Researcher: The target is cellulose synthase subunit D from Pseudacidovorax, possibly a single domain: MELGEGLPDSELKALFARLGRRVAQSMPLERCQTVAELEAAMNRAWADMRWGFVRLHEDEDRLWLQHHCQPLVASFGSVSLPWAQSFFEGVYEGWLEAQGSPAALAVSALVPDAVEPTVSPRIHLQLHRRADR

The starting nanobody, numbered sequentially along its chain, is: QVQLQESGGGLVQAGGSLRLSCAASERLSRLKIMGWFRQAPGREREFLAQITILIEMTYYAESVKDRTTISRDNAKNTVYLEMNNLNADDTGIYFCAALNNSRNADPDGYKYWGQGTQVTVSS

This is the structural model for those sequences.
């Protein structure tokens, strides 16, 4: 599917966020008790899709998600990064909501790590509380 | 070190509801996983509910999941247990517990425990 032609970036991001949520709905995870179980469940789904893998990191106040080896930027170049980010935001929000995470929590992509010299792009996301409700 | 304090226990009528609080001496995010347990007289301590603090993933014992909710308030360093449709079998001491490792939740591995709060359900 050729995307991006004739659409503003904001509409592409919204489209891909919706697609990400639909992926989460179509590939539900088993019920998890821990972050380690959640990471493993997510990675079984990613392995089935051949869309890389995720690492979950907790610090004192935040949960971080690093998605590795995602194919969208590798296939379509850096111009796809904003809508690729929106896609993964949608997937991870959908999965976390199904695990009981409240709607007040959102997943947002961060600025890419400019100091990481890799051919396989990495997307960094953070779980955070929504500012407006 | 980490101190947990339960409150909200006492006498409750059958069919009524219970709302317990667990205040932590430390930020909840450092505790990672918090749970609620109870112990009825003459019985072993039983698991009721668990929450991962940052994700707010919840997990419930099958026997109570239809009438129980665990939640948290990070600003107050407090975790809550709500349970509805109480009956006499819900009488017991209710404990809050914490585990400061979110990657390996061992049911026998909860490290920090509150003193417990008595809940008595009357007819």
């Amino acid at each position: 599917m050729e995307l991006g032609e004739g659409l503003p970036d904001s509409e592409l991001k919204a489209l891909f966020a919706r697609l990400g949520r639909r992926v989460a709905q179509s590939m539900p995870l088993e019920r998890c008790q821990t972050v380690a179980e959640l990471e493993a469940a997510m990675n079984r789904a990613w392995a089935d899709m051949r869309w890389g893998f995720v690492r979950l990191h907790e610090d004192e106040d935040r949960l971080w998600l690093q998605h590795h080896c995602q194919p969208l930027v590798a296939s379509f170049g850096s111009v796809s990064l904003p809508w690729a980010q929106s896609f993964f935001e949608g997937v991870y929000e959908g999965w976390l909501e199904a695990q009981g995470s409240p709607a007040a929590l959102a997943v947002s992509a961060l600025v890419p790590d400019a100091v990481e010299p890799t051919v396989s792009p990495r997307i960094h996301l953070q779980l955070h509380r929504r500012a407006d409700r | 070190q980490v101190q947990l304090q339960e409150s909200g226990g006492g006498l409750v009528q059958a069919g009524g509801s219970l709302r317990l609080s667990c205040a932590a001496s430390e930020r909840l995010s450092r505790l990672k996983i918090m749970g609620w347990f109870r112990q009825a007289p003459g019985r072993e301590r039983e698991f009721l509910a668990q929450i991962t603090i940052l994700i707010e993933m919840t997990y419930y014992a099958e026997s109570v999941k239809d009438r129980t909710t665990i939640s948290r308030d990070n600003a107050k360093n407090t975790v809550y247990l709500e349970m509805n449709n109480l009956n006499a079998d819900d009488t017991g001491i209710y404990f809050c517990a914490a585990l400061n490792n979110s990657r390996n939740a061992d049911p026998d591995g909860y490290k920090y425990w509150g003193q417990g709060t008595q809940v008595t359900v009357s007819s």

Where does it sit?

Modeller: All structures and binding effects here are computed from modelled interfaces, not measured. The nanobody's CDR2 lies against hydrophobic target residues, including Leu38, Leu63, Leu105 and Leu127. CDR1 meets the target's acidic stretch from Glu58 to Asp61, while CDR3 reaches the target helix carrying Val35 and Glu39.

Researcher: What does R30G do in CDR1?

Modeller: Predicted affinity rises, and this becomes the baseline. Binder Arg30 only grazes target Glu60, and glycine makes no lasting contact. Elsewhere, binder Thr58 gains a backbone hydrogen bond with target Gln99, so the benefit may be indirect.

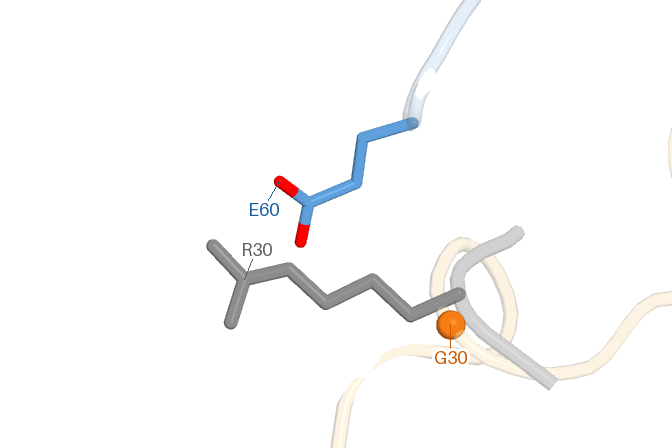
R30G beside target Glu60, with the old side chain gray, the new residue orange and the target blue. These views use one predicted model apiece and draw its polar contacts as dashes; some don't hold up in repeat predictions, and the text doesn't count them.

Researcher: And L54Y in CDR2?

Modeller: Predicted affinity falls sharply, so leucine stays. Binder Leu54 nestles against target Glu58, Asp61, Arg62 and Leu63. The mutant cannot be placed reliably, so poor accommodation of the larger ring is only a guess.

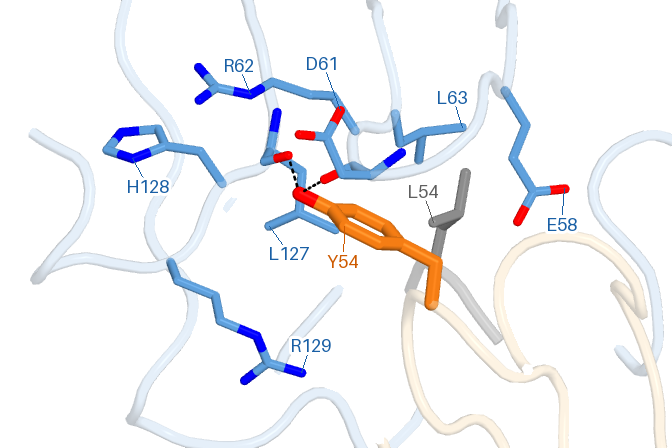
L54Y with target Glu58, Asp61, Arg62, Leu63 and Leu127 to Arg129.

Researcher: What about S29R/E56D?

Modeller: The pair lowers predicted affinity and is dropped. Binder position 29 has only marginal contact either way. At binder position 56, aspartate still rests on target Pro102 and Leu105 but loses the salt bridge to target Arg129, plausibly because it is shorter. This trial cannot separate the two mutations.

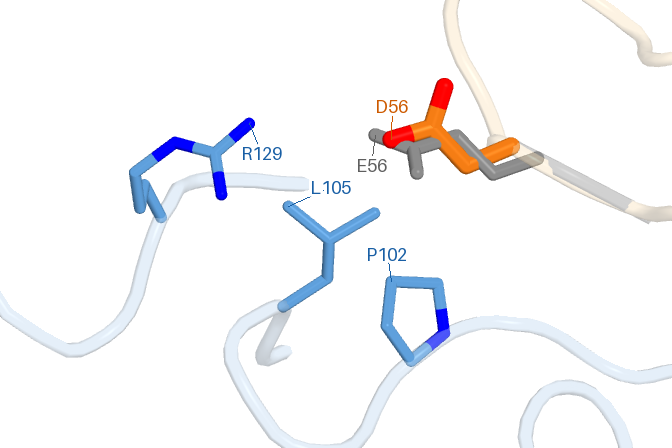
E56D with target Pro102, Leu105 and Arg129.

Researcher: How does S29N/L54Y fare?

Modeller: Predicted affinity falls, and the baseline stands. Binder Asn29 finds no steady partner. Binder Tyr54 hydrogen-bonds to the backbone of target Glu60 but lacks leucine's contact with target Leu63, and binder Tyr59 leaves target Arg31. Both Tyr54 variants do poorly, suggesting that leucine fits better.

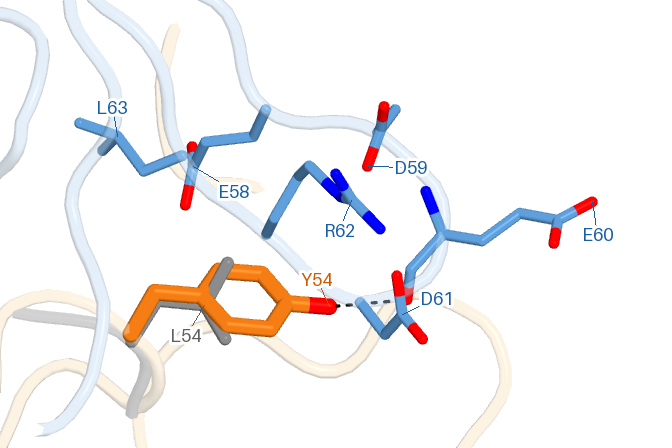
L54Y beside the target stretch from Glu58 to Leu63.

Researcher: What happens with Y59L, further along CDR2?

Modeller: There is a large fall in predicted affinity, so it is discarded. Binder Tyr59 lies against target Arg31 and Gln33, whereas leucine reaches only Gln33. The backbone of binder Thr58 also loses its hydrogen bond to target Arg31. A broad, flat ring probably covers this loop better than a branched side chain.

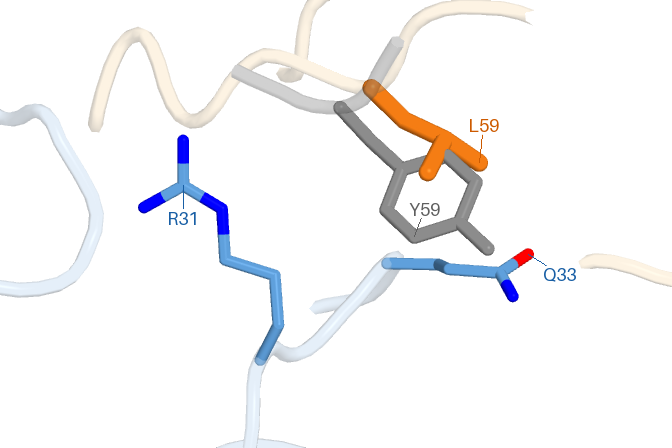
Y59L with target Arg31 and Gln33.

Researcher: And S102G in CDR3?

Modeller: Predicted affinity is about unchanged, and serine is retained. Binder Ser102 only brushes target Glu58 in this baseline, so there may be little to lose. Glycine makes a backbone hydrogen bond with target Val35, which requires no side chain.

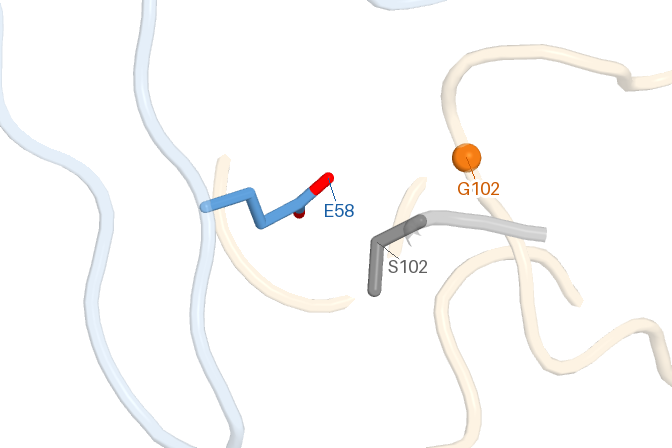
S102G near target Glu58, with the old binder laid onto the new pose.

Researcher: What comes of T58S/Y59F?

Modeller: Predicted affinity holds roughly level, and neither is adopted. Binder Ser58 keeps the backbone hydrogen bond to target Arg31 but loses threonine's other bonds to target Arg31 and Gln99, while binder Lys32 gains one to the backbone of target Glu60. Binder Phe59 covers the same residues as tyrosine, hinting that the hydroxyl is dispensable.

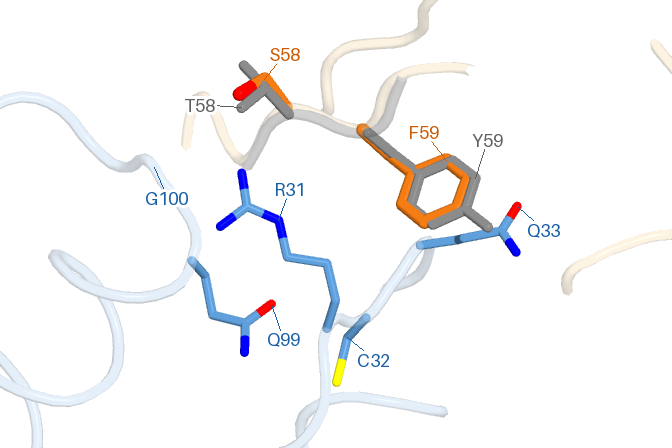
T58S/Y59F with target Arg31, Cys32, Gln33, Gln99 and Gly100.

Researcher: What about T52H in CDR2?

Modeller: It raises predicted affinity and joins R30G in the baseline. Binder Thr52 hardly reaches target Gln33, but histidine leans on target Val35 and hydrogen-bonds to target Glu58. Its polar ring seems suited to a spot where hydrophobic and acidic groups adjoin. Binder Gln50 also engages target Gln33 more fully, although binder Met57 leaves target Leu38.

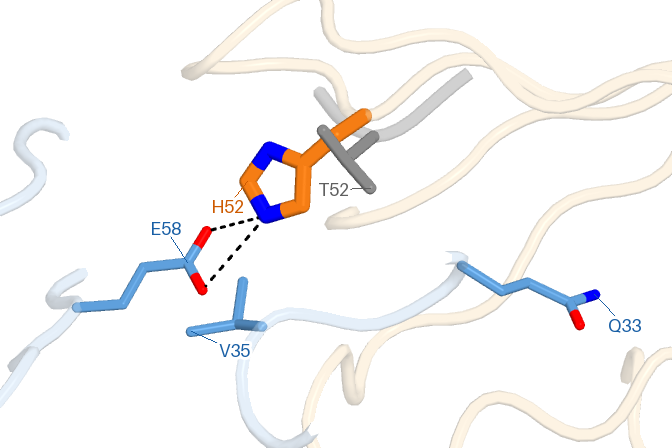
T52H with target Gln33, Val35 and Glu58.

Researcher: And T58P/Y59F?

Modeller: Predicted affinity rises, and both are carried forward. Binder Pro58 gives up threonine's hydrogen bonds to target Arg31 and Gln99 and sits against target Gly100. Binder Phe59 keeps target Cys32 and Gln33 but loses Arg31. Proline may hold the backbone in a useful shape, though this pair alone cannot assign credit.

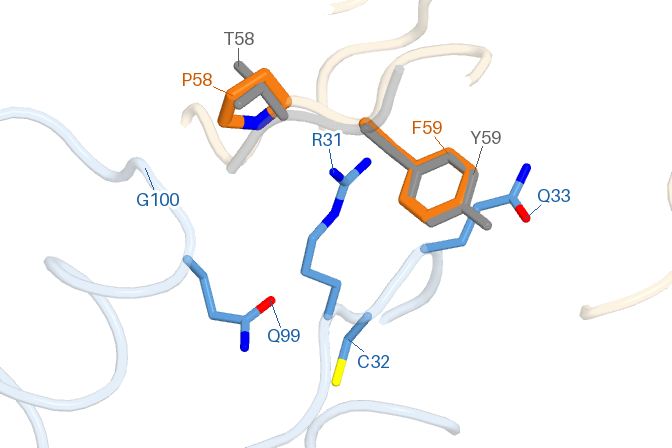
T58P/Y59F with target Arg31, Cys32, Gln33, Gln99 and Gly100.

Researcher: How does L54I/P58T compare?

Modeller: Predicted affinity falls, so the baseline is kept. Binder Ile54 touches the same target residues as leucine, and binder Thr58 recovers its hydrogen bonds, while framework Asn74 of the binder loses one to target Arg129. Either isoleucine's different branching or the loss of proline could be responsible. Restored hydrogen bonds do not guarantee a gain.

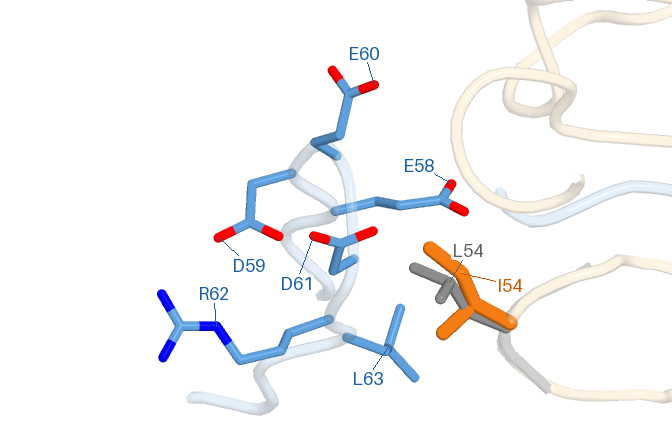
L54I beside the target stretch from Glu58 to Leu63.

Researcher: What does F59Q/S102L do?

Modeller: Predicted affinity falls steeply, and neither is kept. Binder Gln59 loses the ring's contact with target Cys32. Binder Leu102 touches target Glu58 but lacks the hydrogen bonds that serine now makes to it and to the backbone of target Val35. Binder Gln50 also lets go of target Gln33. Removing the ring and putting a greasy group beside a carboxylate could both be costly.

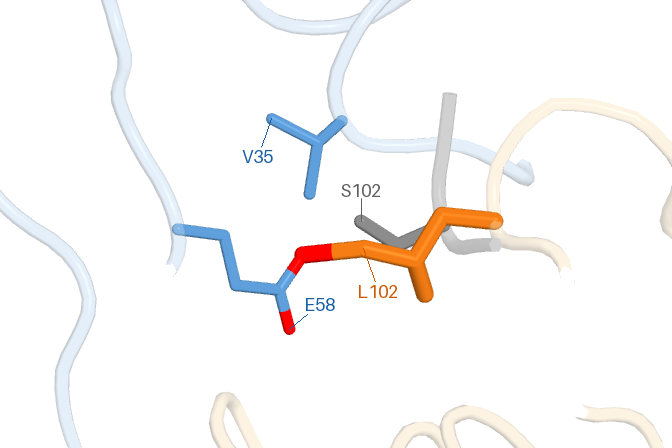
S102L with target Val35 and Glu58.

Researcher: And M57I in CDR2?

Modeller: A large fall in predicted affinity rules it out. Isoleucine keeps methionine's contact with target Gln99 and adds target Ser101. However, binder Gln50, Phe59 and Ser102 lose interactions with target Gln33, Cys32 and Val35, respectively. Branching near the backbone may unsettle the wider interface where flexible methionine does not.

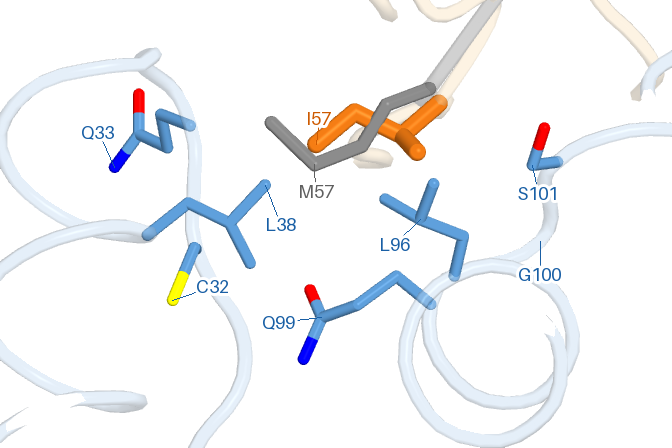
M57I with target residues including Leu38, Leu96, Gln99 and Ser101.

Researcher: What about R103P in CDR3?

Modeller: Predicted affinity falls, so arginine remains. Binder Arg103 lies along target Val35 and Ala36, forms a salt bridge with target Glu39 and hydrogen-bonds to the backbone of target Leu56. Proline trades all this for contact with target Thr34, so both reach and charge probably matter.

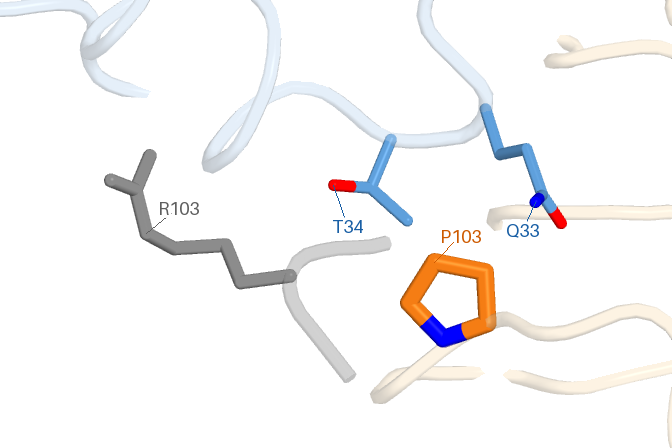
R103P near target Gln33 and Thr34, with the old binder laid onto the new pose.

Researcher: What happens with F59Y?

Modeller: Predicted affinity scarcely moves, and phenylalanine stays. Tyrosine keeps target Cys32 and Gln33 and adds Arg31, without evident benefit. Since either ring serves, the earlier gain from T58P/Y59F most likely comes from proline.

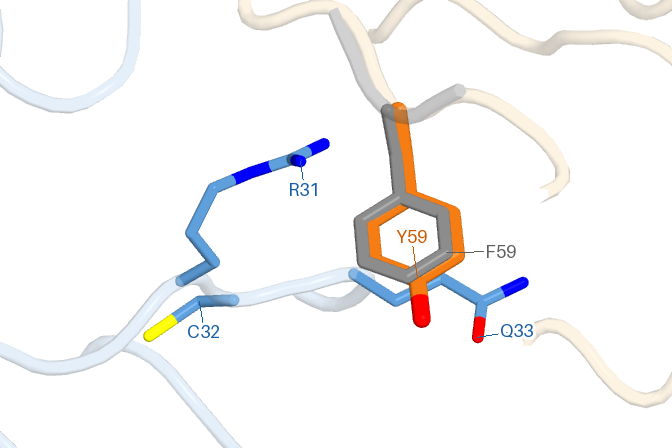
F59Y with target Arg31, Cys32 and Gln33.

Researcher: And I55W in CDR2?

Modeller: It sends predicted affinity far down and is set aside. Binder Ile55 rests on target Leu63 and Leu127. Tryptophan instead meets target Cys32, Thr34, Leu38, Leu96 and Gln99, while binder Ser29 and Gln50 lose their hydrogen bonds to the target. The ring appears too bulky for the original patch, and its new contacts do not compensate.

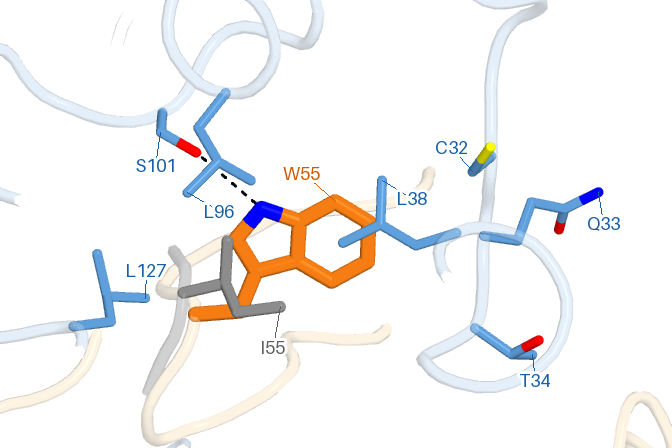
I55W with target residues including Cys32, Thr34, Leu38, Leu96 and Leu127.

Researcher: How does S29L/F59Y fare?

Modeller: Predicted affinity falls, leaving the baseline in place. Binder Leu29 cannot make serine's hydrogen bond to target Asp61. Binder Tyr59 again adds target Arg31, and binder Gln50 loses part of its hold on target Gln33. Because F59Y alone is about neutral, S29L is the likely cause.

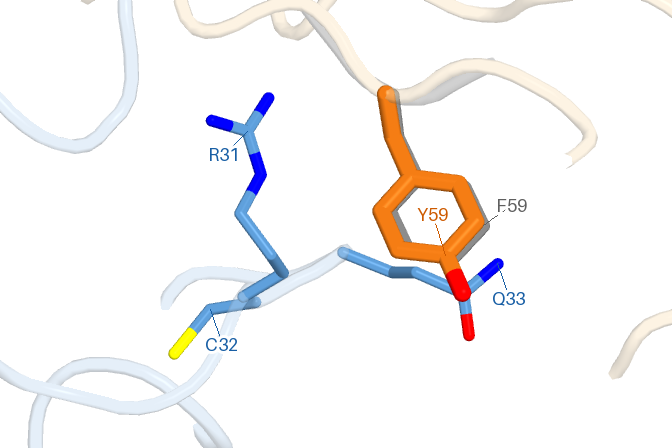
F59Y, from S29L/F59Y, with target Arg31, Cys32 and Gln33.

Researcher: Which design is best overall?

Modeller: The one carrying R30G/T52H/T58P/Y59F, which has a confidently modelled interface and predicted affinity far above the start: QVQLQESGGGLVQAGGSLRLSCAASERLSGLKIMGWFRQAPGREREFLAQIHILIEMPFYAESVKDRTTISRDNAKNTVYLEMNNLNADDTGIYFCAALNNSRNADPDGYKYWGQGTQVTVSS

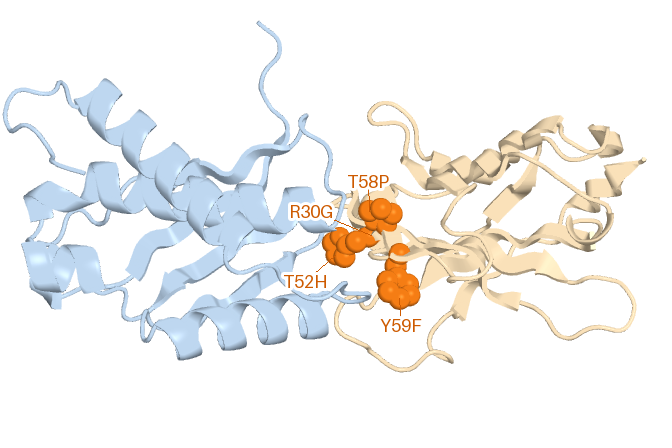
The final complex, with the target pale blue, the binder pale orange and the side chains changed by R30G/T52H/T58P/Y59F as orange spheres.

Researcher: So what does this target want from a binder?

Modeller: The predictions favor an interface centred on CDR2. In the binder, that means His52 between target Val35 and Glu58, aliphatic Leu54 and Ile55, unbranched Met57, Pro58 against target Gly100, and either phenylalanine or tyrosine at 59. Glycine is preferred to arginine at binder position 30.

Around that core, they favor polar partners: binder Ser29 for target Asp61, binder Gln50 for target Gln33, binder Glu56 for target Arg129, and binder Arg103 for target Glu39. A small residue appears to suit binder position 102.

They disfavor bulky aromatics at binder positions 54 and 55, isoleucine at 57, losing the ring at 59, and nonpolar replacements for the side chains that bond to the target's acidic residues.